Nanobody variants against an Exiguobacterium PilZ domain-containing protein

This site on a PilZ domain-containing protein from Exiguobacterium mixes an exposed strand edge, hydrophobic side chains and charges of both signs. A binder must cover the greasy parts while compensating polar groups for the water they lose.

Target: MKIKRNESFRYQFDQPVSGEFYLVKEGRRTPVGSMKIHNLSPSGMAIATPLKLPIDRSMSIVVEFSLLPGLEPLKLNGRILHEKWLDDQRLYGILLETMKEEQQQIIDMIKQFVKTTS

Starting nanobody: QGQLVESGGGLVQPGGSLRLSCADAGSLSDIRLMAWYRQAPGKERELVARISFIGLTNYADFVKGRFTISRDNAKSTLYLQMNSLKPEDTAMYYCARIDYSPAGTTEYWGQGTRVTVSA

Folding the sequences together gives this model.
């Protein structure tokens, strides 16, 4: 059985949202680093960090964030796909390795964020 | 086309072990995430375990160290080693693959393999 889930939106934050991350390689993890989330979708995000991150196929990133005070943080596994410069910032494109339930949690969190901040 | 084929289910006594296999007839070069789900009669399908392409694993709380997910990329096969089985583990077990692209995600599901843990 095959199910396609088209990703039709990516939310751009007017003010980037703070979060934390760490990297995992060969069972070893780095100390926690800080990040700013510039956009978010059910399977992706763009982040900025003062740290220079490797684009390494053998590495995973674990992100932890909440869009609103009082919401339970999401902790998600991902892959760093690319980097690009935008407005004198280095942005990293992150693939979030999410399934249906986590994708819906992201959608709901974004919807709540929009309701609360509009 | 049926790209995921589960096997290894069967009848086992409480405390016993089973190893489930999931053959992926398609190429593994684009596989991003694979998972085992289960569905007991009258219940909703629930995640059991998942593994990323690079081997990062996550387990449902009810697993409590009893199950181990693994992948053999050379054989294009996903495994679930199930130890210390309990009657509440009785369910249909499904293999899933999630492929990611800029356009979204594509989920591939097997037809399942039945596990029965009888007292």
């Amino acid at each position: 059985m095959k199910i396609k889930r088209n990703e039709s939106f990516r939310y751009q934050f007017d003010q980037p949202v703070s979060g934390e991350f760490y990297l995992v390689k060969e069972g070893r993890r780095t100390p926690v680093g800080s990040m700013k989330i510039h956009n978010l979708s059910p399977s992706g995000m763009a982040i900025a960090t003062p740290l220079k991150l490797p684009i390494d196929r053998s590495m995973s990133i674990v992100v932890e964030f909440s869009l609103l005070p009082g919401l339970e943080p999401l902790k998600l596994n991902g892959r760093i796909l690319h980097e690009k410069w935008l407005d004198d910032q280095r942005l990293y494109g992150i693939l979030l390795e999410t399934m249906k339930e986590e994708q819906q949690q992201i959608i709901d969190m974004i919807k709540q964020f929009v309701k609360t901040t509009s | 086309q049926g790209q995921l084929v589960e096997s290894g289910g069967g009848l086992v006594q409480p405390g016993g072990s089973l190893r489930l296999s999931c053959a992926d007839a398609g190429s593994l070069s684009d596989i991003r995430l694979m998972a085992w789900y289960r569905q007991a009669p009258g219940k909703e399908r629930e995640l059991v375990a998942r593994i990323s392409f690079i081997g990062l694993t996550n387990y449902a709380d009810f697993v409590k160290g009893r199950f181990t997910i693994s992948r053999d990329n050379a054989k294009s096969t996903l495994y679930l080693q199930m130890n210390s089985l309990k009657p509440e583990d009785t369910a249909m077990y499904y293999c899933a693959r999630i492929d990611y692209s800029p356009a979204g995600t594509t989920e591939y599901w097997g037809q399942g393999t039945r596990v029965t843990v009888s007292a």

All structures and binding changes here are computed, not measured. Numbering is sequential along each chain, without an antibody scheme, and residues are the nanobody's unless marked as the target's. Initially, CDR3 pairs with the target's N-terminal strand, CDR2 lies near target Ser60 and Asn77, and Leu33, Ala35, Tyr37 and Ile98 gather around target Met99. Each mutant is built on and compared with the running best, beginning with this design.

What does Phe53Glu + Glu107Leu do to binding? It greatly weakens predicted binding. Phe53 in CDR2 only grazes target Arg79, but Glu107 in CDR3 forms a salt bridge with target Arg5 and a backbone hydrogen bond with target Ile3. Leucine cannot keep that bridge, a plausible cause, although the mutant has no reliable modelled position.

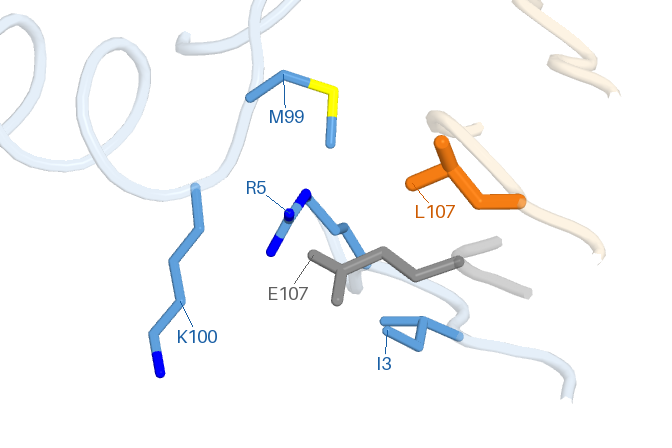
Glu107Leu, with the old side chain gray, the new one orange, and target Ile3, Arg5, Met99 and Lys100 blue. Throughout, dashed lines are the polar contacts of just the one model drawn; only those that persist from model to model count as bonds in the text.

Does Ser52Arg + Glu107Asp make the nanobody bind better? No, it is predicted to bind far worse. Aspartate keeps the charge but may fall short of target Arg5, while arginine may crowd CDR2 where Ser52 brushes target Glu97. The new contacts are uncertain.

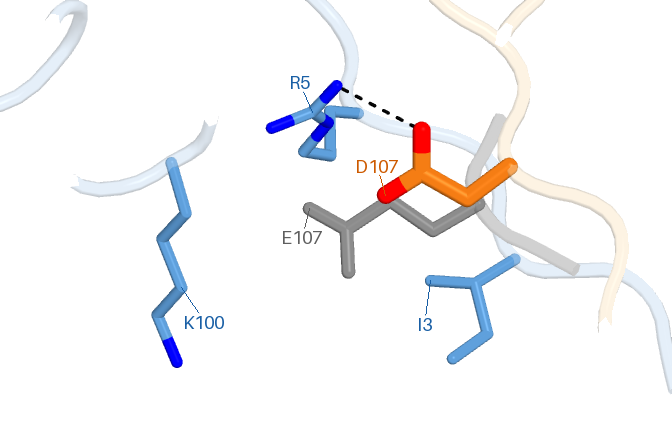
Glu107Asp beside target Ile3, Arg5 and Lys100.

Does Ile54Thr + Asn58Lys + Ile98Phe strengthen or weaken the complex? It weakens it in the prediction. Beforehand, Ile54 rests against target Ser58, Met59 and Ser60, Asn58 hydrogen-bonds to target Asn77, and Ile98 meets target Met99. The mutant cannot be placed reliably, so contacts do not explain the loss.

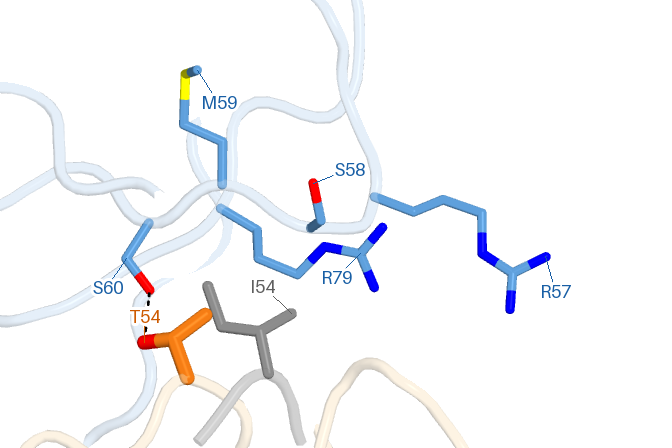
Ile54Thr near target Ser58, Met59, Ser60 and Arg79.

Is Arg32Asn + Asn58Lys likely to strengthen binding? Yes, predicted binding improves, and this becomes the running best. Position 32 in CDR1 stays in faint contact with target Glu97, while Lys58 gives up the hydrogen bond to target Asn77 and grazes target Glu102. Ile31 gains packing against target Arg79 and Tyr100 against target Thr98, though Glu107 loses its packing against target Arg5, keeping the salt bridge. The loops may settle better, but neither mutation can be credited alone.

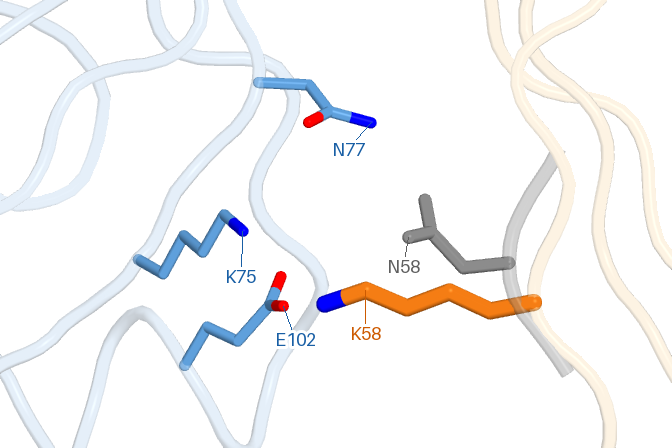
Asn58Lys with target Lys75, Asn77 and Glu102.

What consequence does Pro102Glu + Thr106Val have? Modelled binding becomes much weaker. In CDR3, Pro102 lightly touches target Glu7, Leu81 and Leu95, and Thr106 lies against target Lys2. Glutamate could repel target Glu7, and valine removes a hydroxyl beside a charged residue, but no dependable structure confirms either idea.

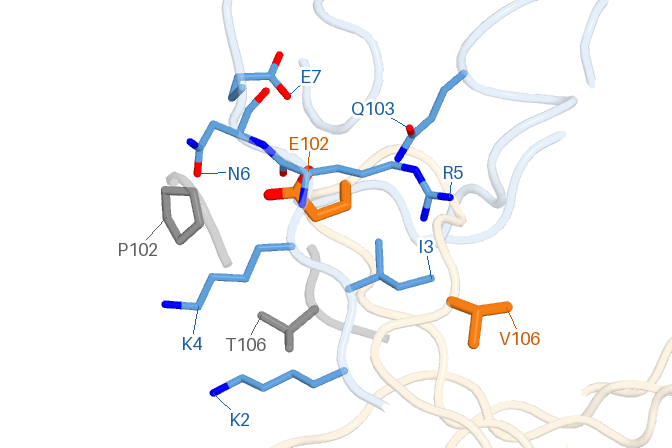
Pro102Glu + Thr106Val laid onto the earlier design's pose, near target Lys2, Lys4 and Glu7.

Is Ile54Gln + Glu107Leu a better, worse or equivalent binder? It is computed to be far worse. Glutamine puts a flexible polar group where Ile54 meets target Met59 and Ser60, and leucine again removes the partner of target Arg5. The arrangement is unresolved, but that lost charge is a recurring suspect.

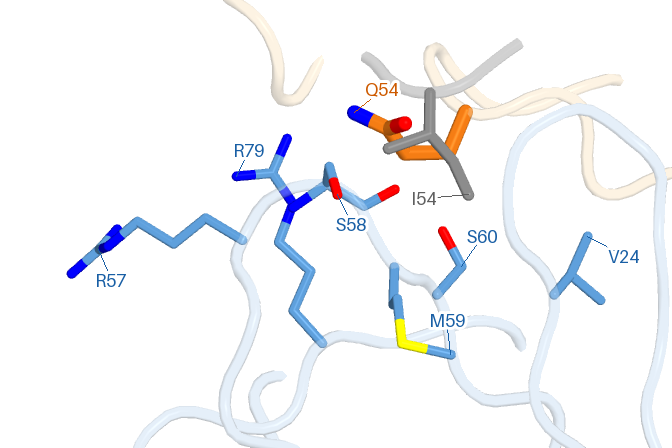
Ile54Gln near target Met59, Ser60 and Arg79.

What does Ile31Gln + Tyr100Phe + Pro102Lys do to binding? It sharply weakens predicted binding. Ile31 covers target Arg79 and Leu95, while Tyr100 lies across target Leu95, Glu97 and Thr98 and hydrogen-bonds to that threonine's backbone. Glutamine is less hydrophobic, phenylalanine lacks the hydroxyl, and lysine brings charge near target leucines. Without a trustworthy placement, any could be responsible.

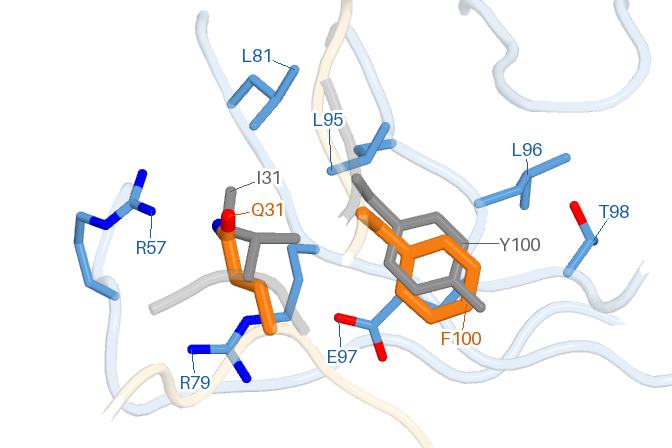
Ile31Gln + Tyr100Phe with target Arg79, Leu95, Glu97 and Thr98.

Does Thr106Phe + Glu107Ile improve binding? No, it is expected to be far worse. Both positions run along the target's strand, contacting its Lys2, Ile3 and Arg5. The new geometry is unclear, but added hydrophobic bulk seems a poor substitute for charge pairing on this basic stretch.

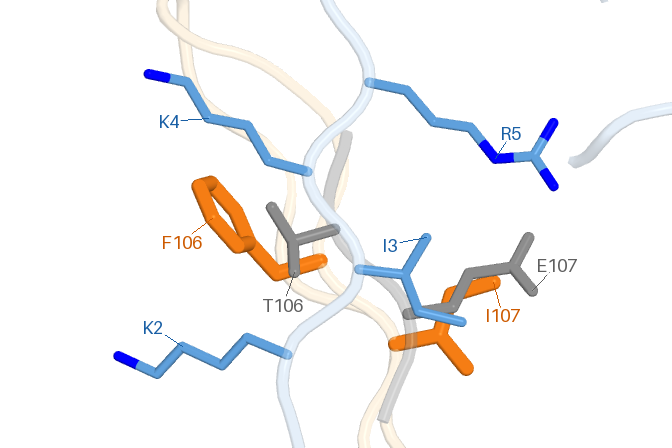
Thr106Phe + Glu107Ile along target Lys2, Ile3, Lys4 and Arg5.

Does Ser101Phe + Glu107Trp strengthen or weaken the complex? It greatly weakens the modelled complex. Ser101 only skims target Leu95, and a ring may not fit there, while tryptophan cannot form the salt bridge to target Arg5. Where the rings end up is uncertain.

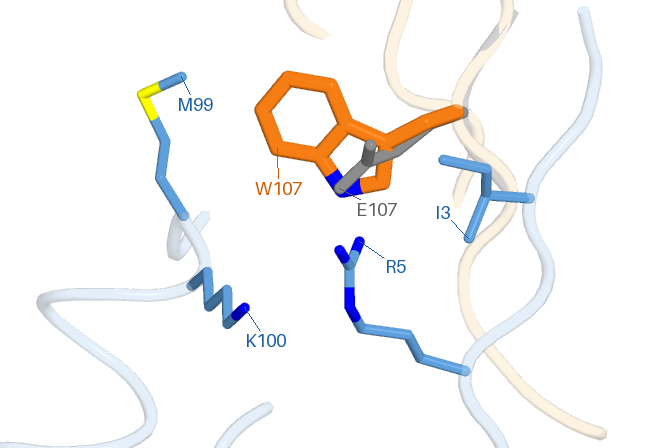
Glu107Trp laid onto the earlier design's pose, near target Ile3, Arg5 and Met99.

Is Ser101Trp + Pro102Arg likely to strengthen binding? No, a large loss is predicted. Both original residues are small and make only glancing contact around target Leu95. Large replacements may crowd the surface or reshape CDR3, though no clear binding mode emerges.

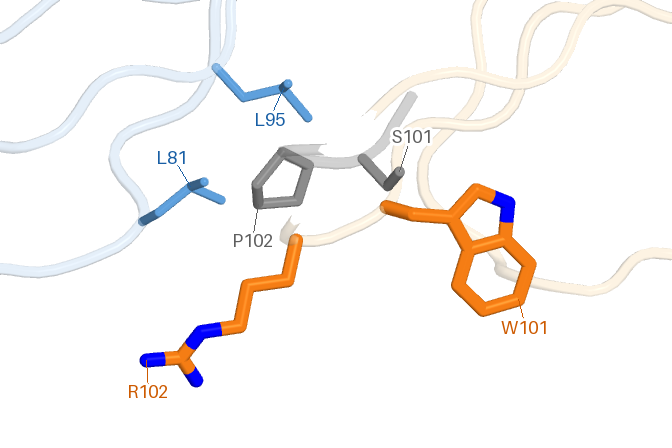
Ser101Trp + Pro102Arg beside target Leu81 and Leu95.

What follows from Leu33Ile + Leu56Arg + Thr105Leu? Computed binding becomes far weaker. Leu33 sits against target Glu97 and Met99, Leu56 against target Asn77, and Thr105 pairs backbones with target Arg5. Altered branching or added charge could disturb these fits, but the mutant's placement is too doubtful to tell.

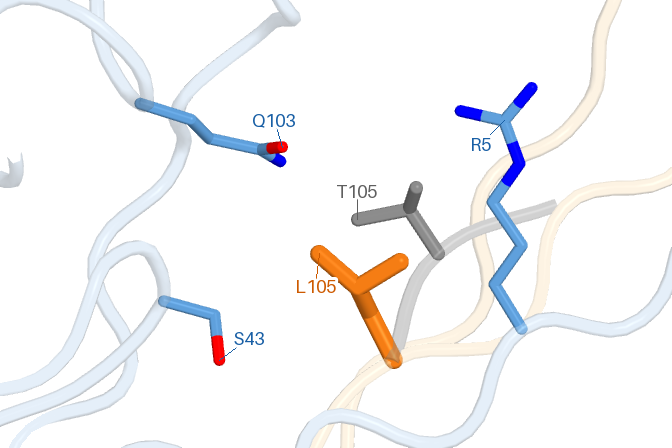
Thr105Leu with target Arg5, Ser43 and Gln103.

Is Ile54Thr + Leu56Ile better, worse or equivalent? It is a better predicted binder and becomes the running best. Thr54 trades packing against target Met59 and Ser60 for a hydrogen bond to that serine and contact with target Arg79. Ile56 keeps target Asn77 and adds target Val24. A small hydroxyl plausibly suits this polar patch, so the earlier loss involving Ile54Thr may reflect its companions or background.

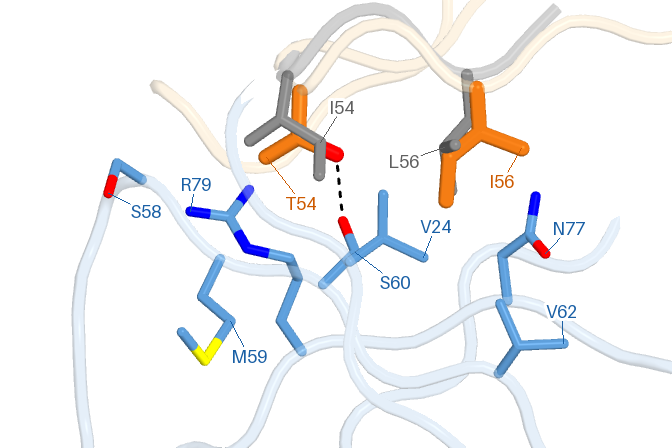
Ile54Thr + Leu56Ile with target Val24, Ser60, Asn77 and Arg79.

What does Ile98Phe + Glu107Ile do to binding? It weakens predicted binding severely. Phenylalanine enlarges the side chain facing target Met99, and isoleucine removes the charge facing target Arg5. No reliable complex is available, but the result matches the other Glu107 replacements.

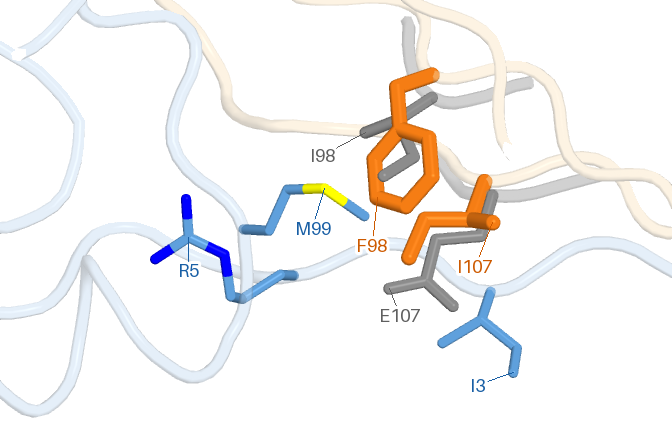
Ile98Phe + Glu107Ile near target Ile3, Arg5 and Met99.

Does Ile56Leu + Ile98Phe + Pro102Ala make the nanobody bind better? Yes, modelled binding rises, and these mutations enter the running best. The restored Leu56 reaches target Ser60 as well as target Val24 and Asn77. Phe98 keeps the contact with target Met99, and Ala102 retains only a light touch on target Leu95. Tyr37 loses its packing against target Met99, and Thr106 against target Lys4. Aromatic rings often pair well with methionine, which may help, but the contributions are not separated.

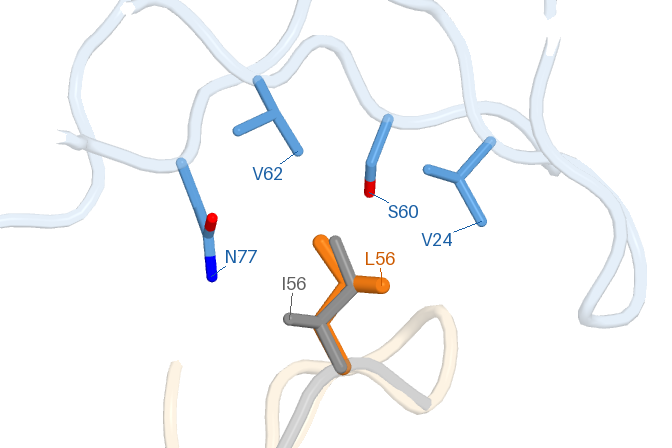
Ile56Leu with target Val24, Ser60, Val62 and Asn77.

Does Asp30Ser + Leu33Arg + Thr54Val strengthen or weaken the complex? It is predicted to weaken it greatly. Serine cannot keep Asp30's salt bridge to target Arg57, valine lacks the hydroxyl for target Ser60, and arginine puts charge where Leu33 covers target Met99. All are plausible costs, though the resulting structure is uncertain.

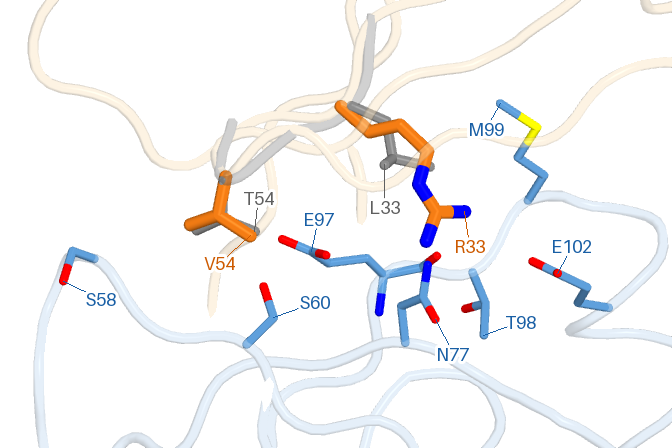
Leu33Arg + Thr54Val laid onto the earlier design's pose, near target Ser60, Glu97 and Met99.

Is Asp30Ser + Thr54Val likely to strengthen binding? No, predicted binding falls steeply even with Leu33 intact. Ser30 keeps the backbone hydrogen bond to target Arg79 but loses the bridge to target Arg57. Val54 retains target Ser58 but loses target Ser60 and Arg79. Leu56 also leaves target Ser60, while Tyr37 regains target Met99. The missing polar interactions probably account for the decline.

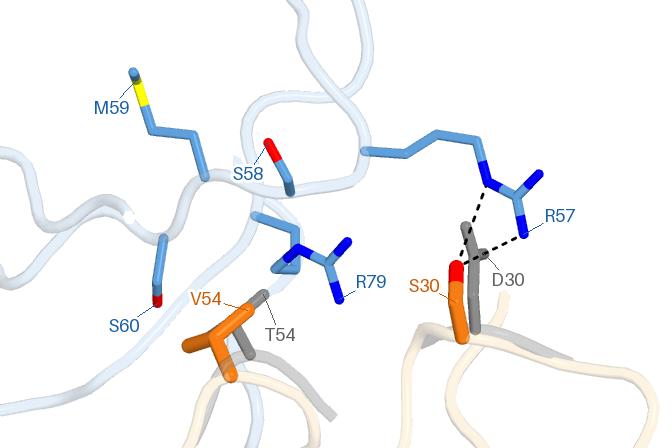
Asp30Ser + Thr54Val with target Arg57, Ser58, Ser60 and Arg79.

What consequence does Thr54Asp + Ser101Thr have? Computed binding becomes much weaker. Asp54 hydrogen-bonds to target Ser60, including its backbone, and forms a salt bridge with target Arg79, while Thr101 still just brushes target Leu95. However, threonine's packing at position 54 disappears, as do Asp30's backbone bond to target Arg79 and Leu56's contact with target Ser60. Burying a carboxylate may cost more than it returns, but the contacts do not readily explain so large a loss.

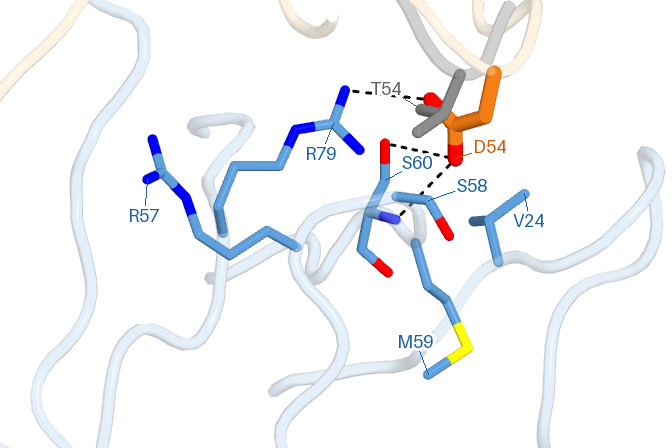
Thr54Asp near target Arg57, Ser58, Ser60 and Arg79.

The overall best carries Arg32Asn + Ile54Thr + Asn58Lys + Ile98Phe + Pro102Ala. It is predicted to bind far better than the start, with moderate confidence in its interface.

Final nanobody: QGQLVESGGGLVQPGGSLRLSCADAGSLSDINLMAWYRQAPGKERELVARISFTGLTKYADFVKGRFTISRDNAKSTLYLQMNSLKPEDTAMYYCARFDYSAAGTTEYWGQGTRVTVSA

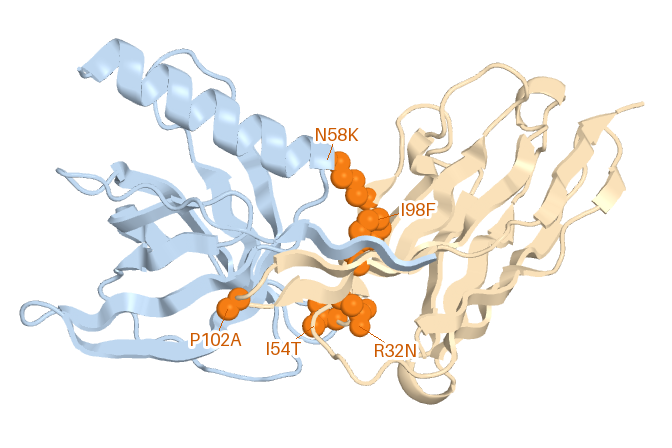
The final complex, with the target pale blue, the nanobody pale orange and side chains that differ from the start as orange spheres.

The predictions favor a CDR3 whose backbone, through Thr105, Glu107 and the adjoining framework Trp109, pairs with the target's N-terminal strand. Glutamate at 107 appears important for reaching target Arg5: every mutant replacing it fares far worse, although none changes it alone. Around target Met99 they favor hydrophobic Leu33, Leu47 and Phe98, flanked by Arg50 pairing with target Glu102 and Tyr100 bonding to target Thr98.

Near target Arg57, Ser60 and Arg79, they favor acidic Asp30, hydrophobic Ile31 and Leu56, and a small, neutral, hydroxyl-bearing side chain at 54. Asn32 and Lys58 accompany a gain despite little direct contact. The predictions argue against bulky residues at 101, charged ones at 102, and giving up salt bridges for hydrophobic bulk, with the caution that each preference is inferred from mutations made in combination.